Engineer: The target is a bacterial cyclic-phosphate processing Receiver domain-containing protein, with this sequence: MKVYLDDERPTPKGWHRVYWPEEAIALLQQGTVTEISLDHDLGDDAHGTGYDVVLWIEEAVATQDFQPPVIRVHSANSSARQKMESGISNIKRLSTLG

The starting binder is an antibody Fv, numbered sequentially along each chain: VH: QVQLQESGAEVMKPGASVKISCKATGYTFTIYYMEWVKQRPGHGLEWIGEIFPVLGRAYYNEKFKGKATFTADTSSNTAYMQLSSLTSEDSAVYYCAREDNGFDYWGQGTTLTVSS VL: DIELTQSPATLSVTPGDSVSLSCRASQSIEDYLHWYQQKSHESPRLLIKYADELMSGIPSRFSGSGSGTDFTLSINSVETEDFGMYFCQQSYKPPPTFGGGTKLEIK

Here is the predicted structure of the unmutated complex.
């Protein structure tokens, strides 16, 4: 399953849309996600951002031997994108050490 | 084989509430949005909203907020739609459908008749 | 909300004729347009997704085309089982919306 986390943009063909981090995380926990693409800004930062998904994956890889999907970022927010891509690089490092 | 089996036809009085069920088989119920659609003669098809079953998170068309309420029971793979404060405008066929890059599987429809 | 206008409202044909059904969007929806068939007393059935992707099990006489605002469903050599209602639906922007339908009926 390819998962697309975004509140506004049209969903790419063949992708499964979710609106909030907890929905994306619920799908990741099913073990069926092969690829995920994350926006950061989801319309209410108090409800969460795409960065929350990156942090969850990092923790799961580090502590639960979770096999991460291919992770992409499609956010137009440049500072959020840099932060998320830094987390993705760390996930990659942690998963190759296992 | 994916199947969506809806509950049977209902005849109700104005002001009552009704709960329509949609039992899913043949796929992983918890991870696909379940859609609800209204069809009246001469009014075509109207999207009511959807539910994400694993979290019970519902999203509604503004036209149906306060009218429709969605729930899901992941232990029985069944989605529910409750319609409240029924009027004659609620007389319609109601469908559940699975969302997977289009509404690819539909229930058989539940006919609701609201009459005085 | 994005409005979808289907034309004609009714299309009367003889089996063997080839037909085209139109769906027009009030704004660009790219190719996020899906076609459904609904025969009398049946639920809708997804025929074509994303303007031109034929669903598995749908006869090859059905095809779709278009992008942006103008879309066409074509049926080459209509068969008797093809009579019924046809609806378009957009998935570009919430809420998803449906066209008013085209009735394909025997002449």
């Amino acid at each position: 399953m390819k998962v697309y986390l975004d509140d506004e943009r049209p969903t790419p063909k063949g992708w499964h849309r979710v609106y909030w981090p907890e929905e994306a995380i619920a799908l990741l926990q099913q073990g069926t996600v092969t690829e995920i693409s994350l926006d950061h800004d989801l319309g209410d930062d108090a409800h969460g951002t795409g960065y929350d998904v990156v942090l969850w994956i990092e923790e799961a890889v580090a502590t639960q031997d979770f096999q991460p999907p291919v992770i992409r970022v499609h956010s137009a927010n440049s500072s959020a994108r840099q932060k998320m891509e830094s987390g993705i690089s760390n996930i990659k490092r942690l998963s190759t050490l296992g | 084989q994916v199947q969506l089996q809806e509950s049977g036809a209902e005849v109700m009085k104005p002001g009552a509430s009704v709960k329509i069920s949609c039992k899913a088989t043949g796929y992983t119920f918890t991870i696909y949005y379940m859609e609800w659609v209204k069809q009246r003669p001469g009014h075509g098809l109207e999207w009511i909203g959807e539910i994400f079953p694993v979290l019970g998170r519902a999203y509604y068309n503004e036209k149906f907020k306060g009218k429709a309420t969605f729930t899901a029971d992941t232990s029985s793979n069944t989605a529910y739609m409750q319609l409240s404060s029924l009027t004659s405008e609620d007389s319609a066929v109601y469908y559940c459908a699975r969302e997977d890059n289009g509404f690819d599987y539909w229930g058989q429809g539940t006919t609701l008749t609201v009459s005085s | 909300d994005i409005e979808l206008t289907q034309s004609p409202a009714t299309l009367s044909v003889t089996p063997g004729d080839s037909v085209s059904l139109s769906c027009r969007a009030s704004q660009s929806i790219e190719d996020y347009l899906h076609w459904y068939q609904q025969k009398s007393h049946e639920s809708p059935r997804l025929l074509i997704k994303y303007a031109d992707e034929l669903m598995s099990g749908i006869p090859s006489r059905f095809s779709g085309s278009g992008s942006g605002t103008d879309f066409t469903l074509s049926i080459n050599s209509v068969e008797t089982e093809d009579f019924g209602m046809y609806f378009c639906q957009q998935s570009y922007k919430p809420p998803p919306t449906f066209g008013g339908g085209t009735k394909l009926e025997i002449k």

Where does it sit?

Analyst: VL and the third CDR of VH meet the target loop from P10 to W15. The other VH CDRs cover target M1, the H16 to V18 strand, Y19, and a helix bearing E22, E23, A26, L27 and Q30. These structures and outcomes are all computed, with no affinity measurements behind them. Each variant is compared with the parent, the best design so far.

Engineer: Take VH N101D with VL P94V. The asparagine lies against target G14 and hydrogen-bonds to the G14 and W15 backbone; the proline has no steady contact.

Analyst: Predicted affinity is about the same, so the parent stays. Aspartate keeps only the G14 bond, and valine grazes target Y19. A side chain shaped like asparagine seems tolerable beside this loop.

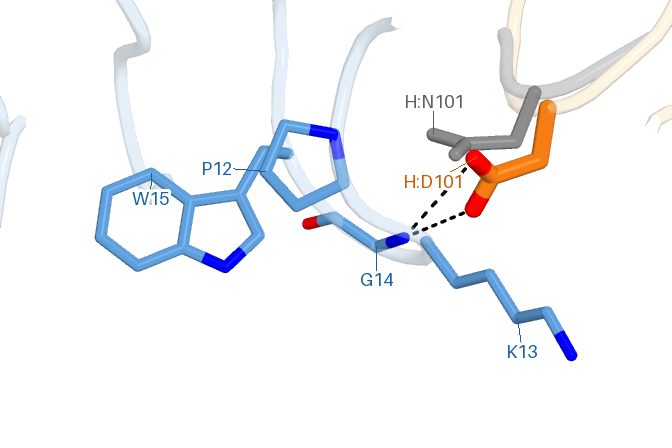
VH N101D beside target P12 to W15, with the old side chain gray, the new one orange and target residues blue. Throughout, dashed lines are the polar contacts of just the one model drawn; the description keeps to bonds found in a majority of the models.

Engineer: What about VH R57K and VH N101F? The arginine forms a salt bridge with target E22, and the asparagine holds the loop backbone.

Analyst: That is a large predicted loss, and the model cannot place the antibody confidently. Phenylalanine adds bulk and lacks the amide's hydrogen bonds, while lysine has less reach than arginine. Either could be responsible.

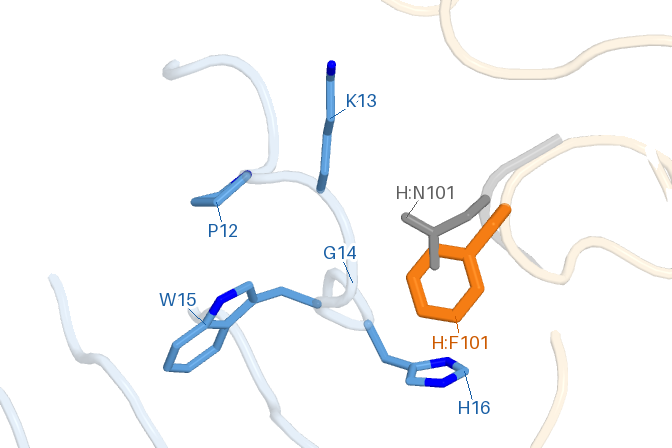
VH N101F with target P12 to H16.

Engineer: And VL Y50H with VL Y92F? These tyrosines rest against target K13 and P10, respectively.

Analyst: The variant is far less likely to bind, by the model. No reliable structure emerges, so contacts cannot explain why such conservative changes cost so much together.

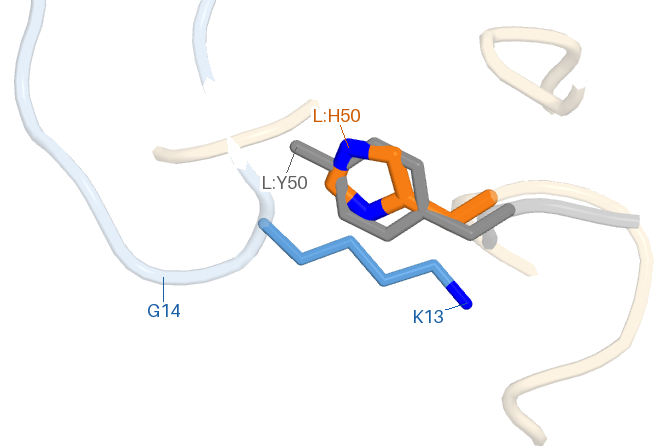
VL Y50H with target K13 and G14.

Engineer: Consider VH I31H and VH Y33H. The isoleucine touches target M1, L27 and Q30, and its backbone bonds to H16. The tyrosine lies against target Y19 and hydrogen-bonds to E23.

Analyst: It ranks level with the parent, which is retained. VH H31 contacts target M1 and T32 and hydrogen-bonds to Q30, while VH H33 only brushes target R17. Neither original side chain appears essential, though gains could be masking losses.

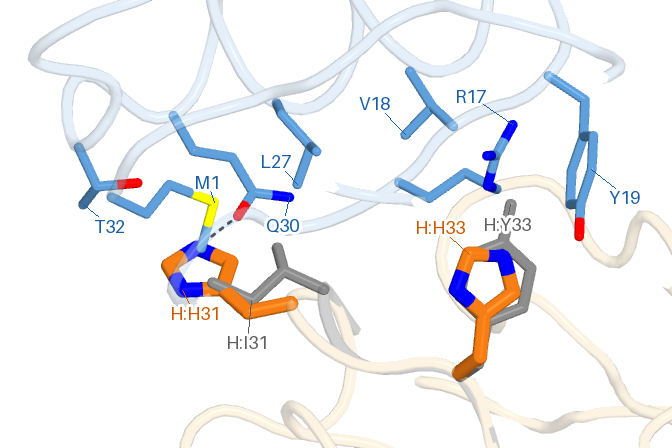
VH I31H and Y33H among target M1, R17 to Y19, L27, Q30 and T32.

Engineer: How does VH R57Q fare with VL Y50P? They replace the salt bridge to target E22 and the ring against target K13.

Analyst: The pair is predicted to diminish binding. Proline still touches target K13, but glutamine only skims target W20, E22, E23 and H47, and VH N101 no longer packs against target G14. Losing a positive charge beside the acidic helix plausibly contributes.

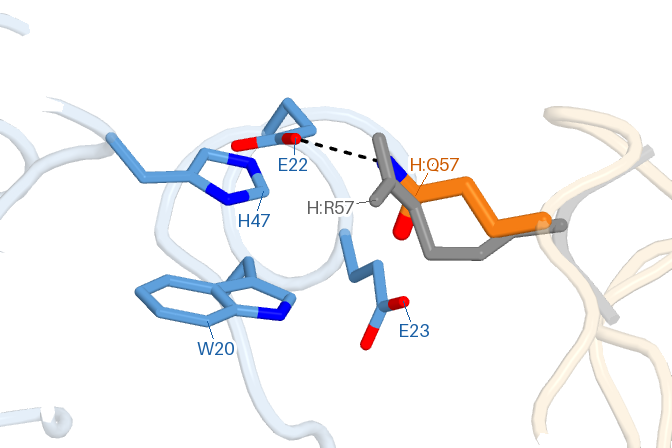
VH R57Q near target W20, E22, E23 and H47.

Engineer: Now VH F52M and VL Y32Q. The phenylalanine sits against target E23 and L27. The tyrosine covers target P10 and T11 and bonds to the T11 backbone.

Analyst: Predicted binding is essentially unchanged, and the parent stands. Methionine keeps both helix contacts, and glutamine keeps target P10 and the backbone bond. VL D31 loses its salt bridge to target K13, but VL Y50 gains a bond to the target T11 backbone. Each replacement seems to preserve enough of its predecessor's role.

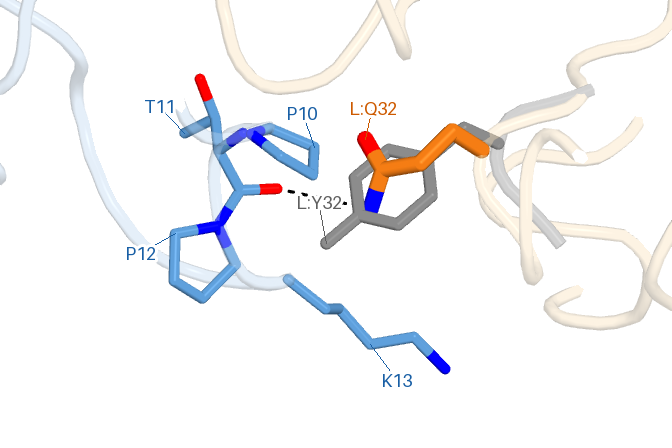
VL Y32Q with target P10 to K13.

Engineer: What of VH I31S and VH V54A? The isoleucine spans target M1, L27 and Q30, with its backbone bond to H16; the valine scarcely reaches target A26.

Analyst: This is a predicted gain, and the variant becomes the parent. Serine trades those contacts for a hydrogen bond to target Q30, and VH T30 now bonds to Q30 through both backbone and side chain. Alanine remains peripheral, and VH E50 gains a bond to target Y19. Smaller side chains may let polar groups settle around target Q30, though neither change is isolated.

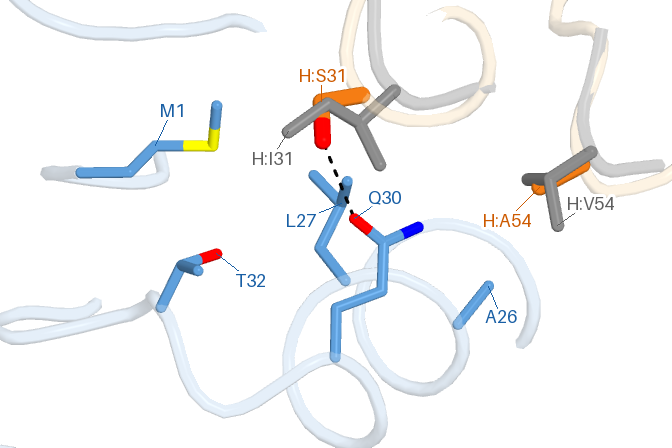
VH I31S and V54A near target M1, A26, L27, Q30 and T32.

Engineer: Next come VL Y50K and VL E53D. The tyrosine lies along target K13, and the glutamate forms a salt bridge with it.

Analyst: Predicted affinity is much lower. Aspartate keeps the bridge, and lysine touches target K13 and bonds to the T11 backbone. However, VH N101 loses its hold on target G14, and VH T30 loses its backbone bond to target Q30. A positive charge beside the target's lysine may unsettle the fit.

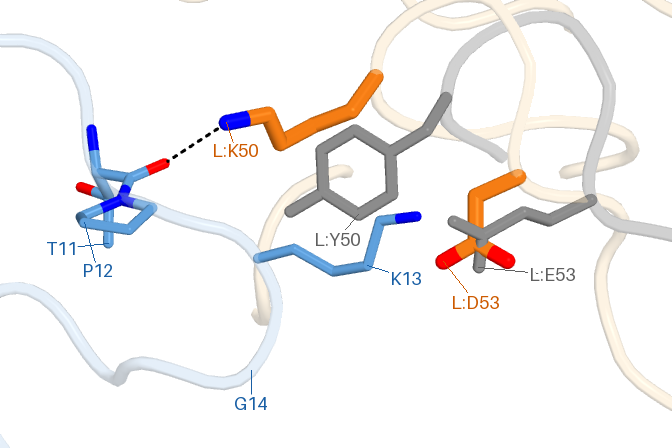
VL Y50K and E53D with target T11 to G14.

Engineer: Suppose VH N101F comes with VL D31N. The asparagine bonds to the target G14 and W15 backbone, and the aspartate pairs with target K13.

Analyst: It ranks far lower, with no dependable placement on the target. Both variants containing VH F101 behave this way, which casts suspicion on the ring, although removing the charge opposite target K13 could also matter.

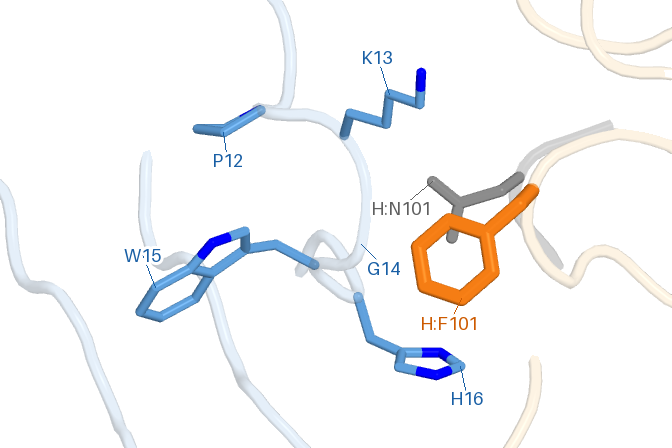
VH N101F alongside target P12 to H16.

Engineer: And VH D100Y with VL Y92M? The aspartate is only just in contact with target H16, and the tyrosine rests on target P10.

Analyst: The variant is less likely to bind, by the model. The new tyrosine packs against target H16 while VH Y32 loses that contact, suggesting competition for space. Methionine still meets target P10, but may cover the proline less well than a flat ring does.

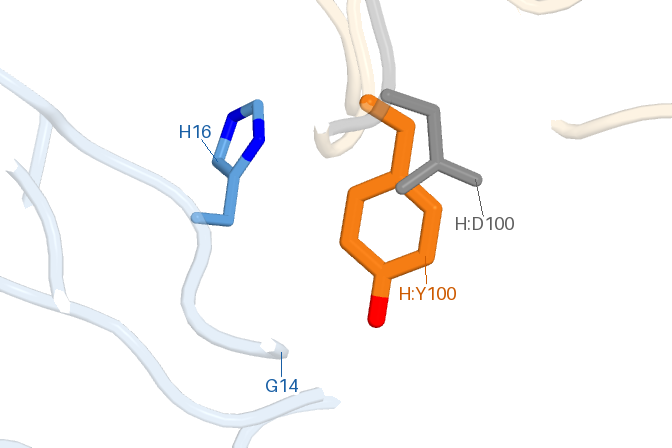
VH D100Y with target G14 and H16.

Engineer: What happens with VH Y33M and VH Y59I? Both tyrosines contact target Y19 and hydrogen-bond to E23; VH Y59 also packs against target W20 and E23.

Analyst: They are predicted to boost binding, and both carry forward. Isoleucine keeps target Y19, while methionine lightly touches target R17 and V18. Both bonds to target E23 disappear, as does the bond from VH E50 to target Y19. The contacts do not explain the gain, but those hydrogen bonds appear dispensable.

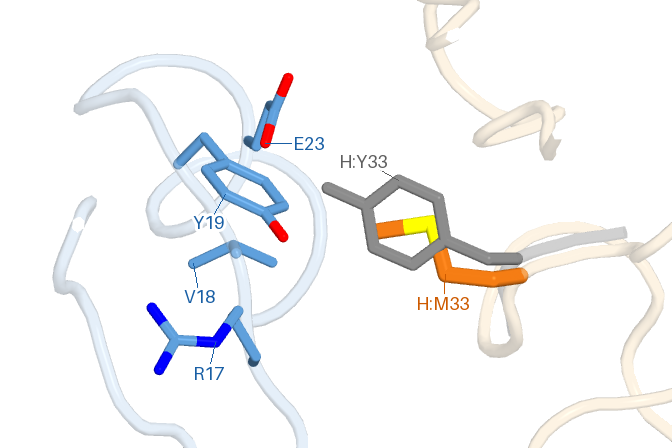
VH Y33M with target R17 to Y19 and E23.

Engineer: Take VL Y32I and VL Y92V. Both tyrosines touch target P10, and VL Y32 also contacts target T11 and bonds to its backbone.

Analyst: That gives a predicted loss. Both replacements still reach target P10, but isoleucine gives up T11, and VH D100 loses a hydrogen bond to target H16. VL Y50 picks up a bond to the target T11 backbone, apparently without making up for the shorter, nonpolar side chains.

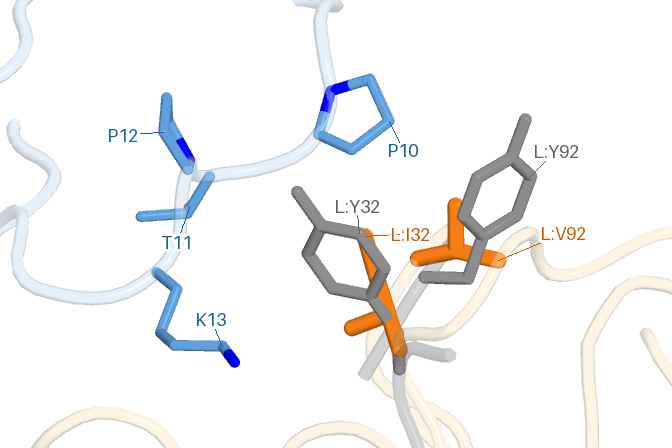
VL Y32I and Y92V with target P10 to K13.

Engineer: How about VH Y32L and VH L55V? The tyrosine touches target M1 and H16, and the leucine touches target E22 and E23.

Analyst: This ranks higher and becomes the parent. Leucine keeps target H16 but releases M1, valine keeps both glutamates, and VH S31 loses its bond to target Q30. Smaller hydrophobic groups may fit more comfortably, but no new contact accounts for the improvement.

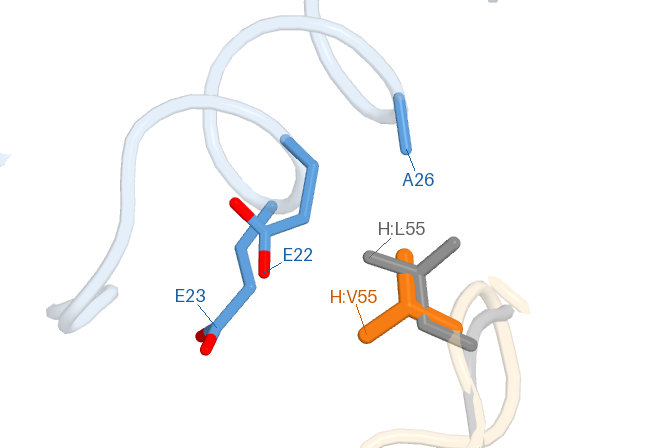
VH L55V with target E22, E23 and A26.

Engineer: Consider VH F52I with VH N101Q. The phenylalanine meets target E23 and L27, and the asparagine bonds to the target G14 and W15 backbone.

Analyst: Predicted affinity is far lower, and the binding geometry is uncertain. Glutamine may be too long for a spot that tolerates aspartate. Branched isoleucine may also fit the helix less well than flexible methionine. The effects cannot be separated.

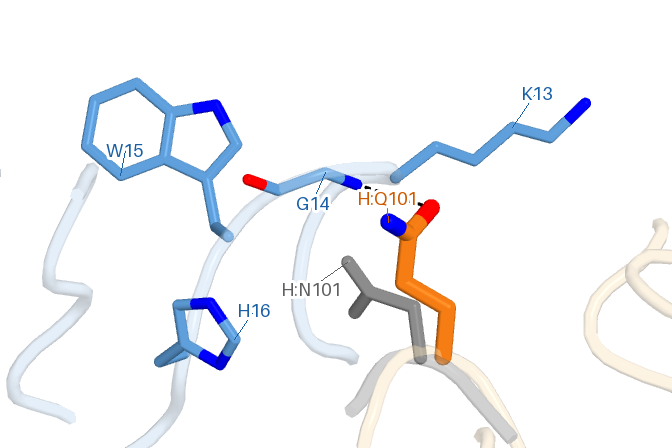
VH N101Q with target K13 to H16.

Engineer: What about VH I59Y and VL Y32F? The isoleucine contacts target Y19. The tyrosine lies over target P10 and T11, bonding to the T11 backbone.

Analyst: The variant ranks lower. Phenylalanine preserves the packing but lacks the hydroxyl for that bond. The restored VH Y59 bonds to target E23 again, while VH R57 stops packing against target Y19 and E23. Either the missing hydroxyl or the displaced arginine could explain the drop.

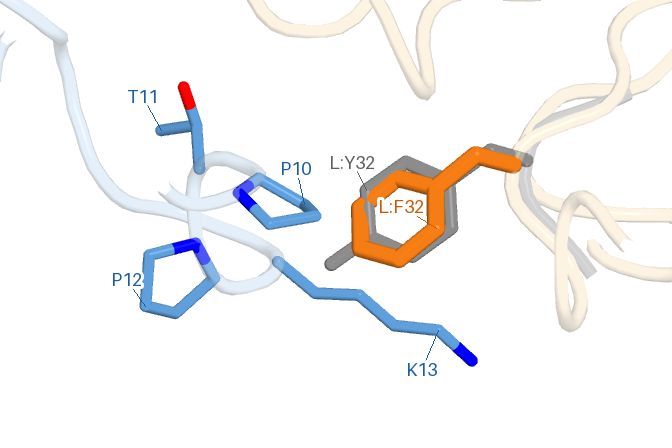
VL Y32F with target P10 to K13.

Engineer: And VH R57L with VL Y32R? In this parent the arginine lies against target Y19 and E23, forming a salt bridge with E23. The tyrosine still holds target P10 and T11.

Analyst: The pair is predicted to diminish binding sharply. Leucine touches target W20 and E23 but cannot form the bridge. The new arginine keeps the target T11 backbone bond, yet leaves P10 for P12 and K13. VH also loses contacts with target H16 and Q30. Removing positive charge near the glutamates while adding it near a lysine probably suits neither patch.

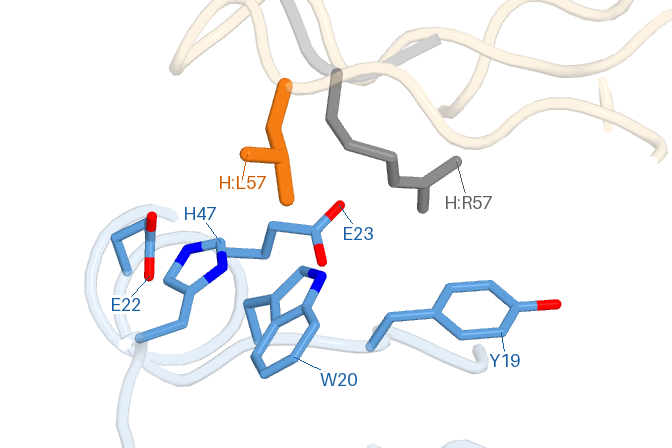
VH R57L near target Y19, W20, E22, E23 and H47.

Engineer: Which design is best overall?

Analyst: The one carrying VH I31S, Y32L, Y33M, V54A, L55V and Y59I, with VL unchanged. It ranks far higher than the start, and its interface is modelled with confidence. Its sequence is: VH: QVQLQESGAEVMKPGASVKISCKATGYTFTSLMMEWVKQRPGHGLEWIGEIFPAVGRAIYNEKFKGKATFTADTSSNTAYMQLSSLTSEDSAVYYCAREDNGFDYWGQGTTLTVSS VL: DIELTQSPATLSVTPGDSVSLSCRASQSIEDYLHWYQQKSHESPRLLIKYADELMSGIPSRFSGSGSGTDFTLSINSVETEDFGMYFCQQSYKPPPTFGGGTKLEIK

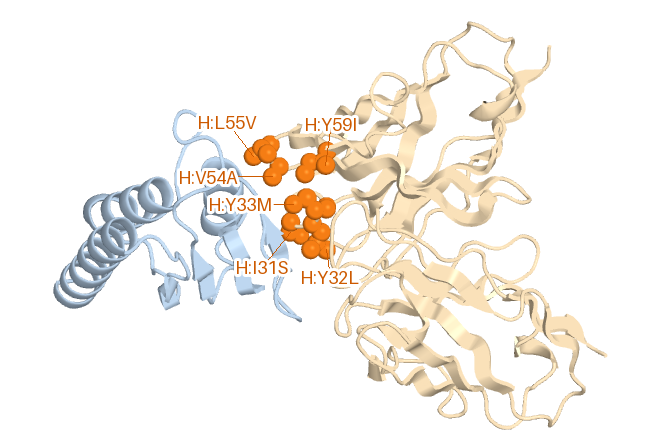
The whole final complex, with the target pale blue, the binder pale orange and changed side chains as orange spheres.

Engineer: So what does this target want from a binder?

Analyst: Along the target loop, the predictions favor a short polar side chain at VH N101 for the G14 and W15 backbone, and an uncharged hydrogen-bond donor at VL Y32 that reaches both P10 and T11. They favor keeping VL Y92 against target P10, with VL Y50 and acidic VL D31 beside target K13.

At the target helix, they favor VH R57 for the glutamates, VH F52 or possibly methionine against E23 and L27, and VH T30 bonding to Q30. Modest hydrophobic side chains suit VH V55 by target E22 and E23, VH I59 by target Y19, and VH L32 by target H16, where VH D100 adds a hydrogen bond.

The predictions discourage larger residues at VH 101, positive charge near target K13 and replacing VH R57. Because every variant pairs changes, these single-position preferences remain inferences.